# Designing a minibinder for a Nocardia recombinase family protein

The target is a recombinase family protein from Nocardia.

Target sequence: MRRRPAAIGYLRRDVSGARQQWDEVLIRSLAQRFGYDLAKTVVFGAETDDVLHRLTTVAQRLGVDAVIVPAAAHFEGGIPEQLVQLCDVITVAPEYTYARPLQPPLADGA

Starting binder: DTPKDRMHRLVFELKERVRELESDAAALKVMSETINRVLNVPRNEEEFERLKKWVVKGIKAESREELRRTFRKLRKTVEEIRAAQ

All structures and binding outcomes here are computed predictions, not laboratory measurements.

## 1. What do R9E and K15T do?

In binder helix 1, Arg9 hydrogen-bonds to the target's Arg33 backbone and touches Phe34 and Gly35, while Lys15 forms a salt bridge with target Asp88 and touches Leu102. Predicted binding is about unchanged, so the starting design remains the reference. Only the Gly35 and Leu102 contacts survive, suggesting that neither polar link is essential here.

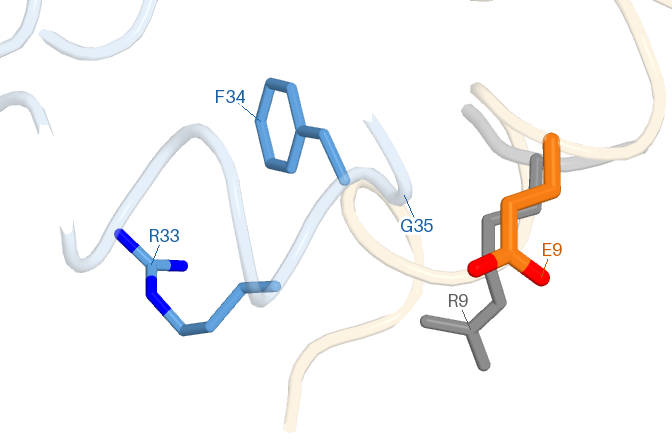
R9E beside target Arg33, Phe34 and Gly35, with the old side chain gray, the new one orange and target residues blue. These views use one predicted model apiece and draw its polar contacts as dashes; some don't hold up in repeat predictions, and the text doesn't count them.

## 2. How do F12W, E13R, A25P and R72E fare?

Binder Phe12, in helix 1, lies against target Arg3 and Pro5; the other positions make little or no contact. The calculation favors this variant, which becomes the reference. Trp12 meets target Pro5 and Asp65, Arg13 nears the like-charged target Arg2, and binder His8 gains a hydrogen bond to target Tyr36. The larger ring may fit better, but no change is tested alone.

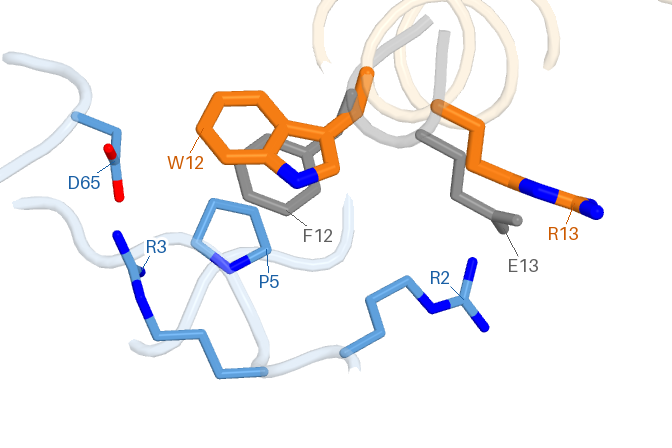
F12W and E13R near target Arg2, Arg3, Pro5 and Asp65.

## 3. What follows from K4H and E22L?

Lys4, early in binder helix 1, hydrogen-bonds to the target's Glu95 backbone, and loop residue Glu22 grazes target Pro105. The pair is predicted to diminish binding greatly. Yet His4 reaches target Phe34, Glu95, Tyr96 and Thr97, and Leu22 still grazes Pro105, so the contacts do not explain the loss.

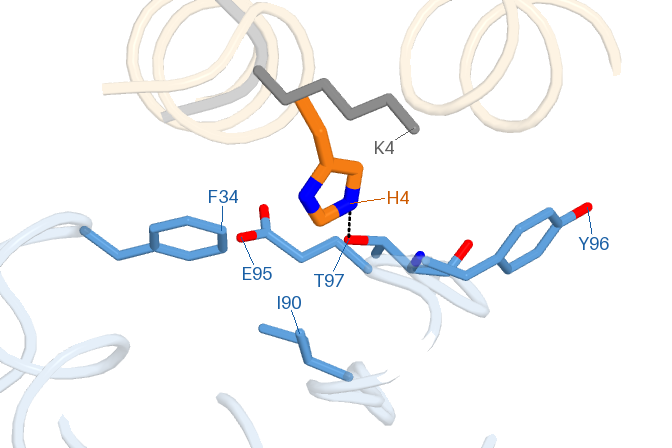
K4H near target Phe34, Glu95, Tyr96 and Thr97.

## 4. What about H8Q, W12Q, L28V and L39H?

Binder His8 touches target Phe34, Tyr36 and Thr97, and Trp12 covers target Pro5 and Asp65. In helix 2, Leu28 lies along target Leu102 to Pro104, and Leu39 meets target Thr97. By the score, the variant is far inferior. Gln12 hardly reaches the target, Gln8 loses Thr97 and Val28 loses Gln103, while His39 keeps its partner. Reduced packing is a plausible cause.

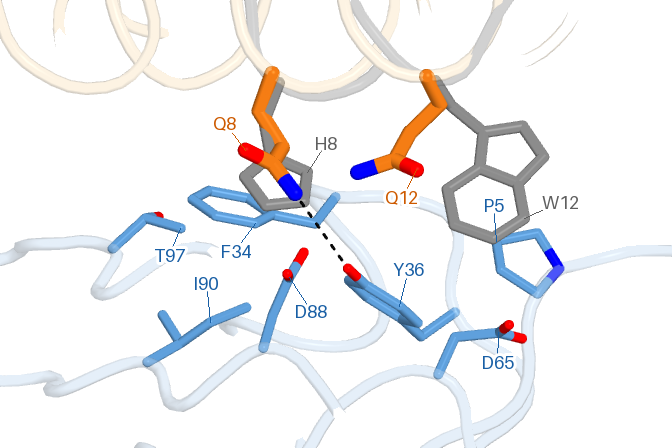
H8Q and W12Q near target Pro5, Phe34, Tyr36 and Asp65.

## 5. What happens with D5L, R9S, K15M and N40I?

In binder helix 1, Asp5 and Arg9 bond to target Arg33, and Lys15 to target Asp88. Asn40, in helix 2, touches target Tyr96 and hydrogen-bonds to the Thr97 backbone. The combination is predicted to be severely damaging. The binder cannot be placed reliably, perhaps because so many polar links vanish together.

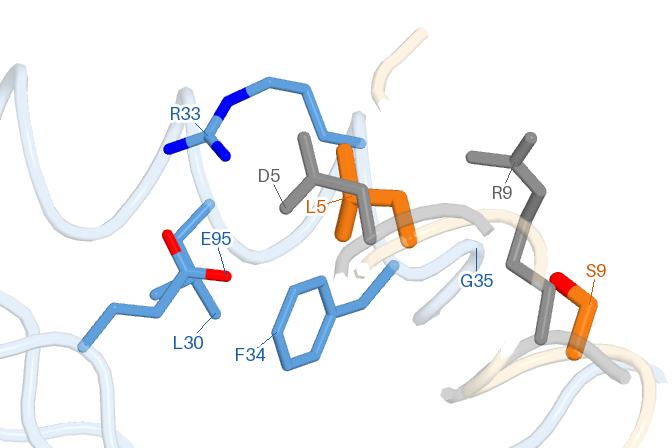
D5L and R9S, laid onto the reference pose, near target Arg33 and Phe34.

## 6. Where do P3V and N36H lead?

Binder Pro3, in helix 1, has no steady partner, and Asn36, in helix 2, only brushes target Tyr96, Thr97 and Ala99. These changes are predicted to boost binding, and both are carried forward. Val3 stays free, while His36 rests against Tyr96 and hydrogen-bonds to it, a possible but unisolated source of the gain.

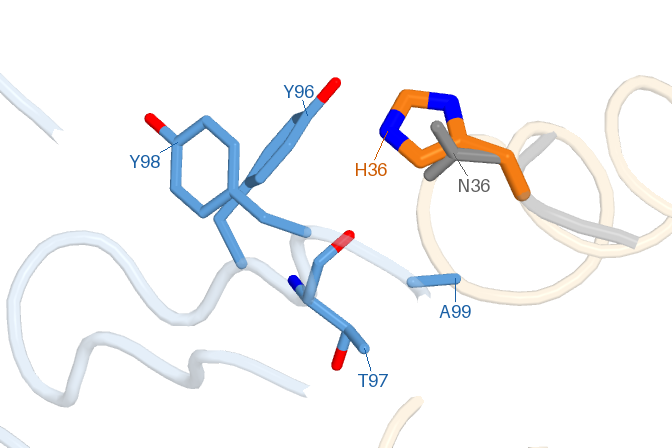
N36H beside target Tyr96, Thr97 and Ala99.

## 7. How do H8F and E16H compare?

In helix 1, binder His8 hydrogen-bonds to target Tyr36, and Glu16 forms a salt bridge with target Arg2. The variant is disfavored by the calculation. Phe8 touches target Phe34 and Tyr36 but lacks a polar group, and His16 gives up the salt bridge. Either loss could matter.

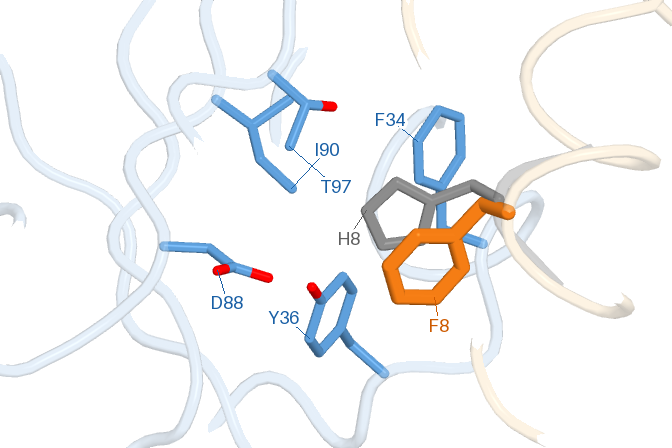
H8F near target Phe34, Tyr36 and Thr97.

## 8. What if D5Y and H8W add larger rings?

Binder Asp5 pairs with target Arg33, and His8 sits among target Phe34, Tyr36 and Thr97. Binding is predicted to diminish sharply. Trp8 keeps the Tyr36 hydrogen bond and reaches target Pro5, but Tyr5 touches only Phe34, and binder Arg9 loses its hold on Arg33 and Phe34. The added bulk may displace helix 1.

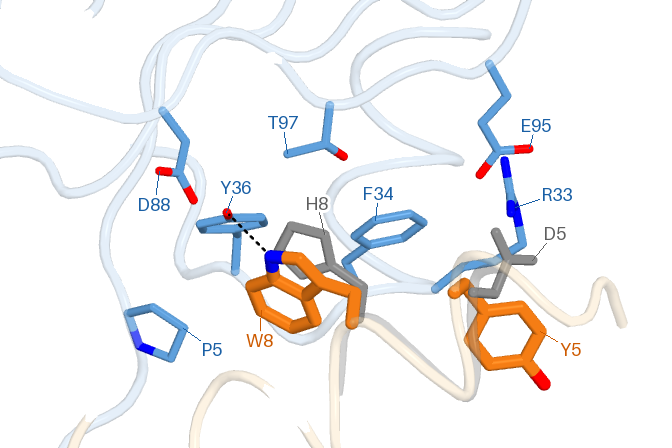
H8W and D5Y near target Pro5, Arg33, Phe34 and Tyr36.

## 9. What is the effect of T2R and D5N?

Thr2, in the binder's opening loop, skims target Glu95. Asp5 pairs with target Arg33 but also lies near that negative Glu95. The changes are predicted to be tolerated, without gain, so the reference stands. Arg2 of the binder finds no partner, and Asn5 touches target Arg33 and Phe34. Relief from repulsion may offset the lost salt bridge.

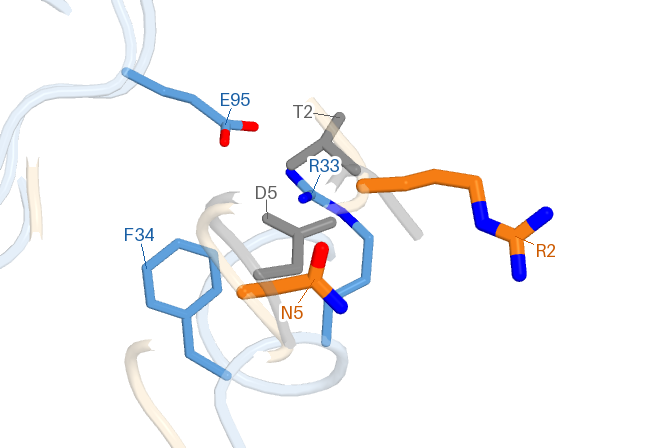
D5N and T2R near target Arg33, Phe34 and Glu95.

## 10. What comes of K4R and N40I?

Binder Lys4 and Asn40 hydrogen-bond to the target backbone at Glu95 and Thr97, respectively. The calculation strongly disfavors the pair. Neither replacement makes steady contact, and packing against target Pro104 and Pro105 also lapses. Isoleucine's side chain cannot hydrogen-bond to the target strand, which may contribute.

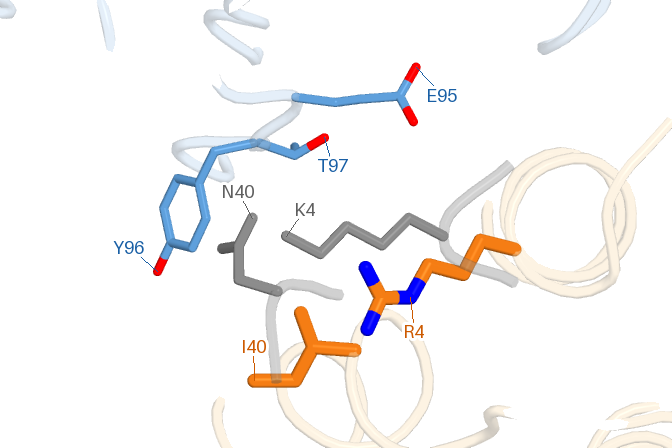
N40I and K4R beside target Glu95, Tyr96 and Thr97.

## 11. How do M7L and H36V turn out?

Binder Met7, in helix 1, has no steady contact, while His36 hydrogen-bonds to target Tyr96. Superior by the score, this variant becomes the reference. Leu7 remains free and Val36 rests on target Ala99, while binder Lys4 trades its backbone bond for a salt bridge with target Glu95. The Tyr96 hydrogen bond appears dispensable, though either change could account for the gain.

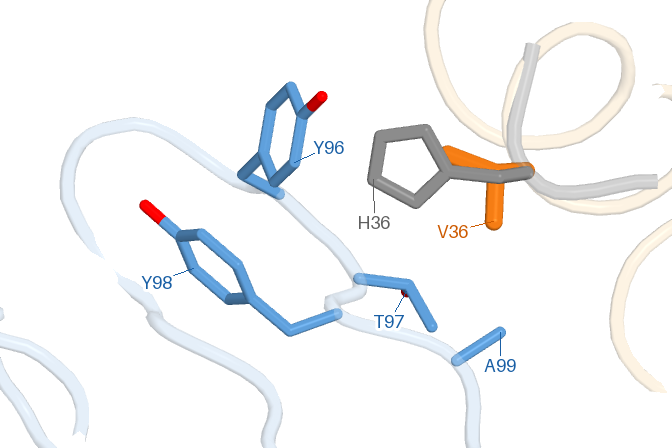
H36V beside target Tyr96, Thr97 and Ala99.

## 12. What results from K15R and S32E?

Binder Lys15 pairs with target Asp88, and Ser32, in helix 2, hydrogen-bonds to the target's Leu102 backbone. The changes are predicted to be highly damaging. Both links persist and Glu32 adds packing against target Pro101 and Leu102, although binder Ser23 leaves target Pro105. The contacts offer no clear explanation.

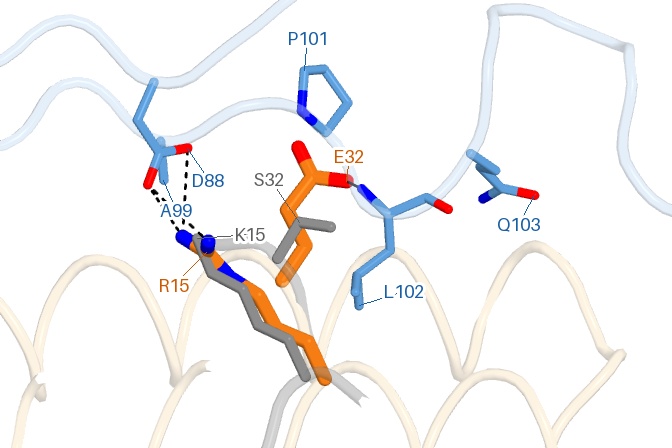
K15R and S32E near target Asp88, Pro101 and Leu102.

## 13. What do D5L, R13K, S23E and L28D bring?

Binder Asp5 pairs with target Arg33, Arg13 touches target Arg2, loop residue Ser23 meets target Pro105, and Leu28 covers target Leu102 and Pro104. The score marks this variant as much inferior. Leu5 shifts to target Phe34 and Gly35, Lys13 and Glu23 largely disengage, and Asp28 swaps Pro104 for target Gln103. Salt bridges to target Arg33 and Glu95 disappear, and the added acids may suit the nonpolar target loop poorly.

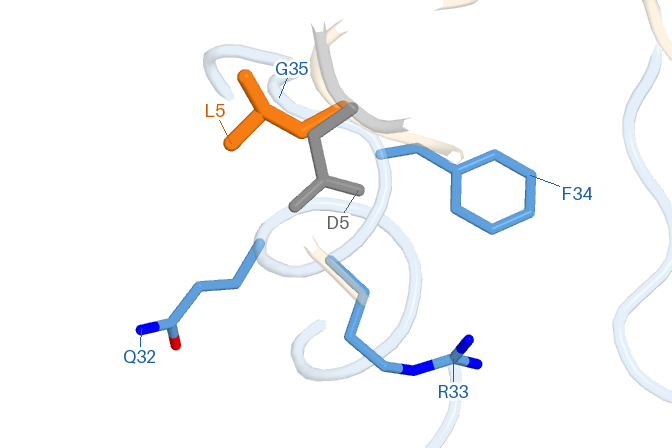
D5L near target Arg33, Phe34 and Gly35, with the old binder laid onto the new pose.

## 14. What if R9W joins L39Y?

Binder Arg9 hydrogen-bonds to the target's Arg33 backbone, and Leu39 touches target Thr97. Together, the changes are predicted to diminish binding. Trp9 turns toward target Arg2 and Pro5, binder Glu16 loses its packing against Arg2, and Tyr39 adds target Ala99. The new packing may not repay what it displaces.

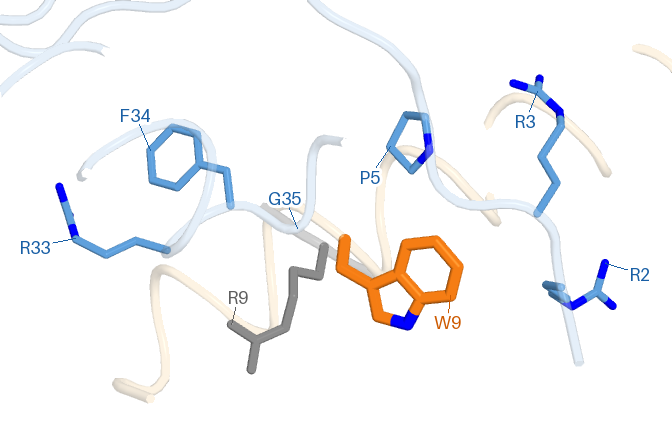
R9W among target Arg2, Pro5, Arg33 and Phe34.

## 15. How does H8F fare with K15S?

Binder His8 now touches only target Phe34, while Lys15 engages target Asp88 and Leu102. This pairing is heavily disfavored by the calculation. Phe8 keeps Phe34, but Ser15 loses the salt bridge and scarcely reaches Leu102. Since the variant with Thr15 tolerated losing that bridge, weaker Leu102 packing or the loss of histidine seems a likelier cause.

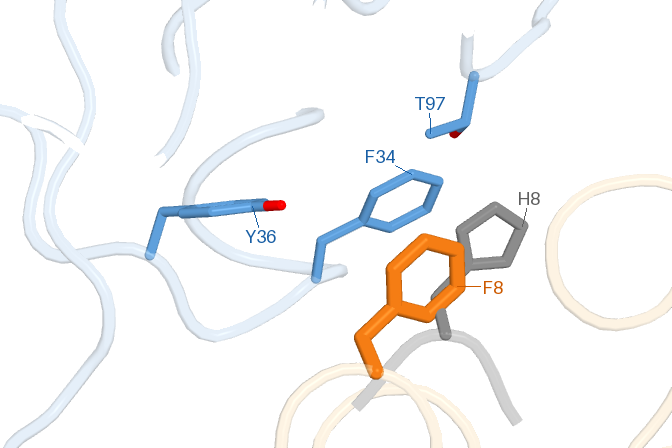
H8F beside target Phe34, Tyr36 and Thr97.

## 16. What about V18F and N40G?

Binder Val18, in helix 1, touches target Leu102, and Asn40 holds target Tyr96 and Thr97. The variant is predicted to be very damaging, and its position on the target is uncertain. Phenylalanine may crowd Leu102, while glycine has no side chain to bond with the strand.

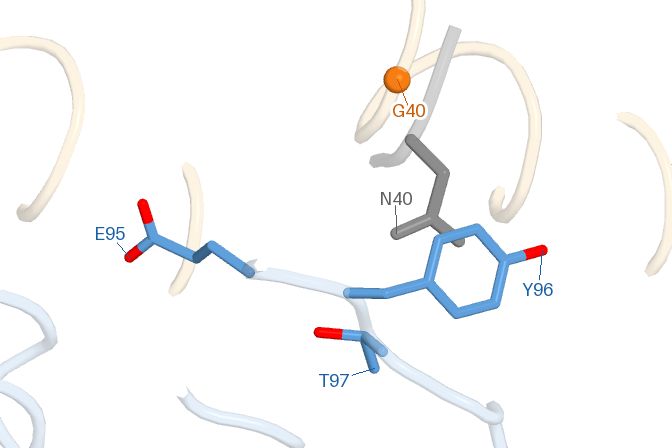
N40G near target Glu95, Tyr96 and Thr97.

## What does this target want from a binder?

The best design is variant 11, far superior to the start by the score. It carries P3V, M7L, F12W, E13R, A25P, N36V and R72E.

Final sequence: DTVKDRLHRLVWRLKERVRELESDPAALKVMSETIVRVLNVPRNEEEFERLKKWVVKGIKAESREELRRTFEKLRKTVEEIRAAQ

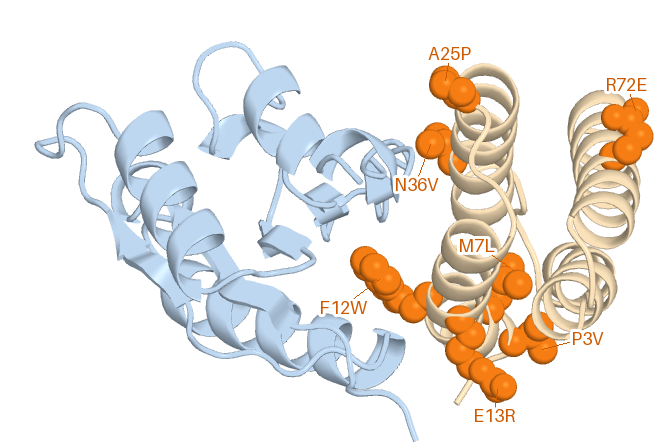
The final complex, with the target pale blue, the binder pale orange and side chains that differ from the start as orange spheres.

On binder helix 1, the predictions favor tryptophan at 12 against target Pro5, Tyr36 and Asp65, and histidine at 8 beside target Phe34. Around them, binder Lys4, Asp5, Lys15 and Glu16 pair with target Glu95, Arg33, Asp88 and Arg2, respectively, although variants with Asn5 or Thr15 are tolerated.

Further along, they favor nonpolar binder Val18 and Leu28 around target Leu102, and valine at 36 against target Ala99. Small polar side chains, binder Ser32 and Asn40, supply hydrogen bonds to the target backbone.

The predictions disfavor variants that replace binder Lys4, His8 or Asn40, put bulky nonpolar groups at 5, or add acids at 28 or 32. Each of these changes came with others, so its individual cost remains an inference.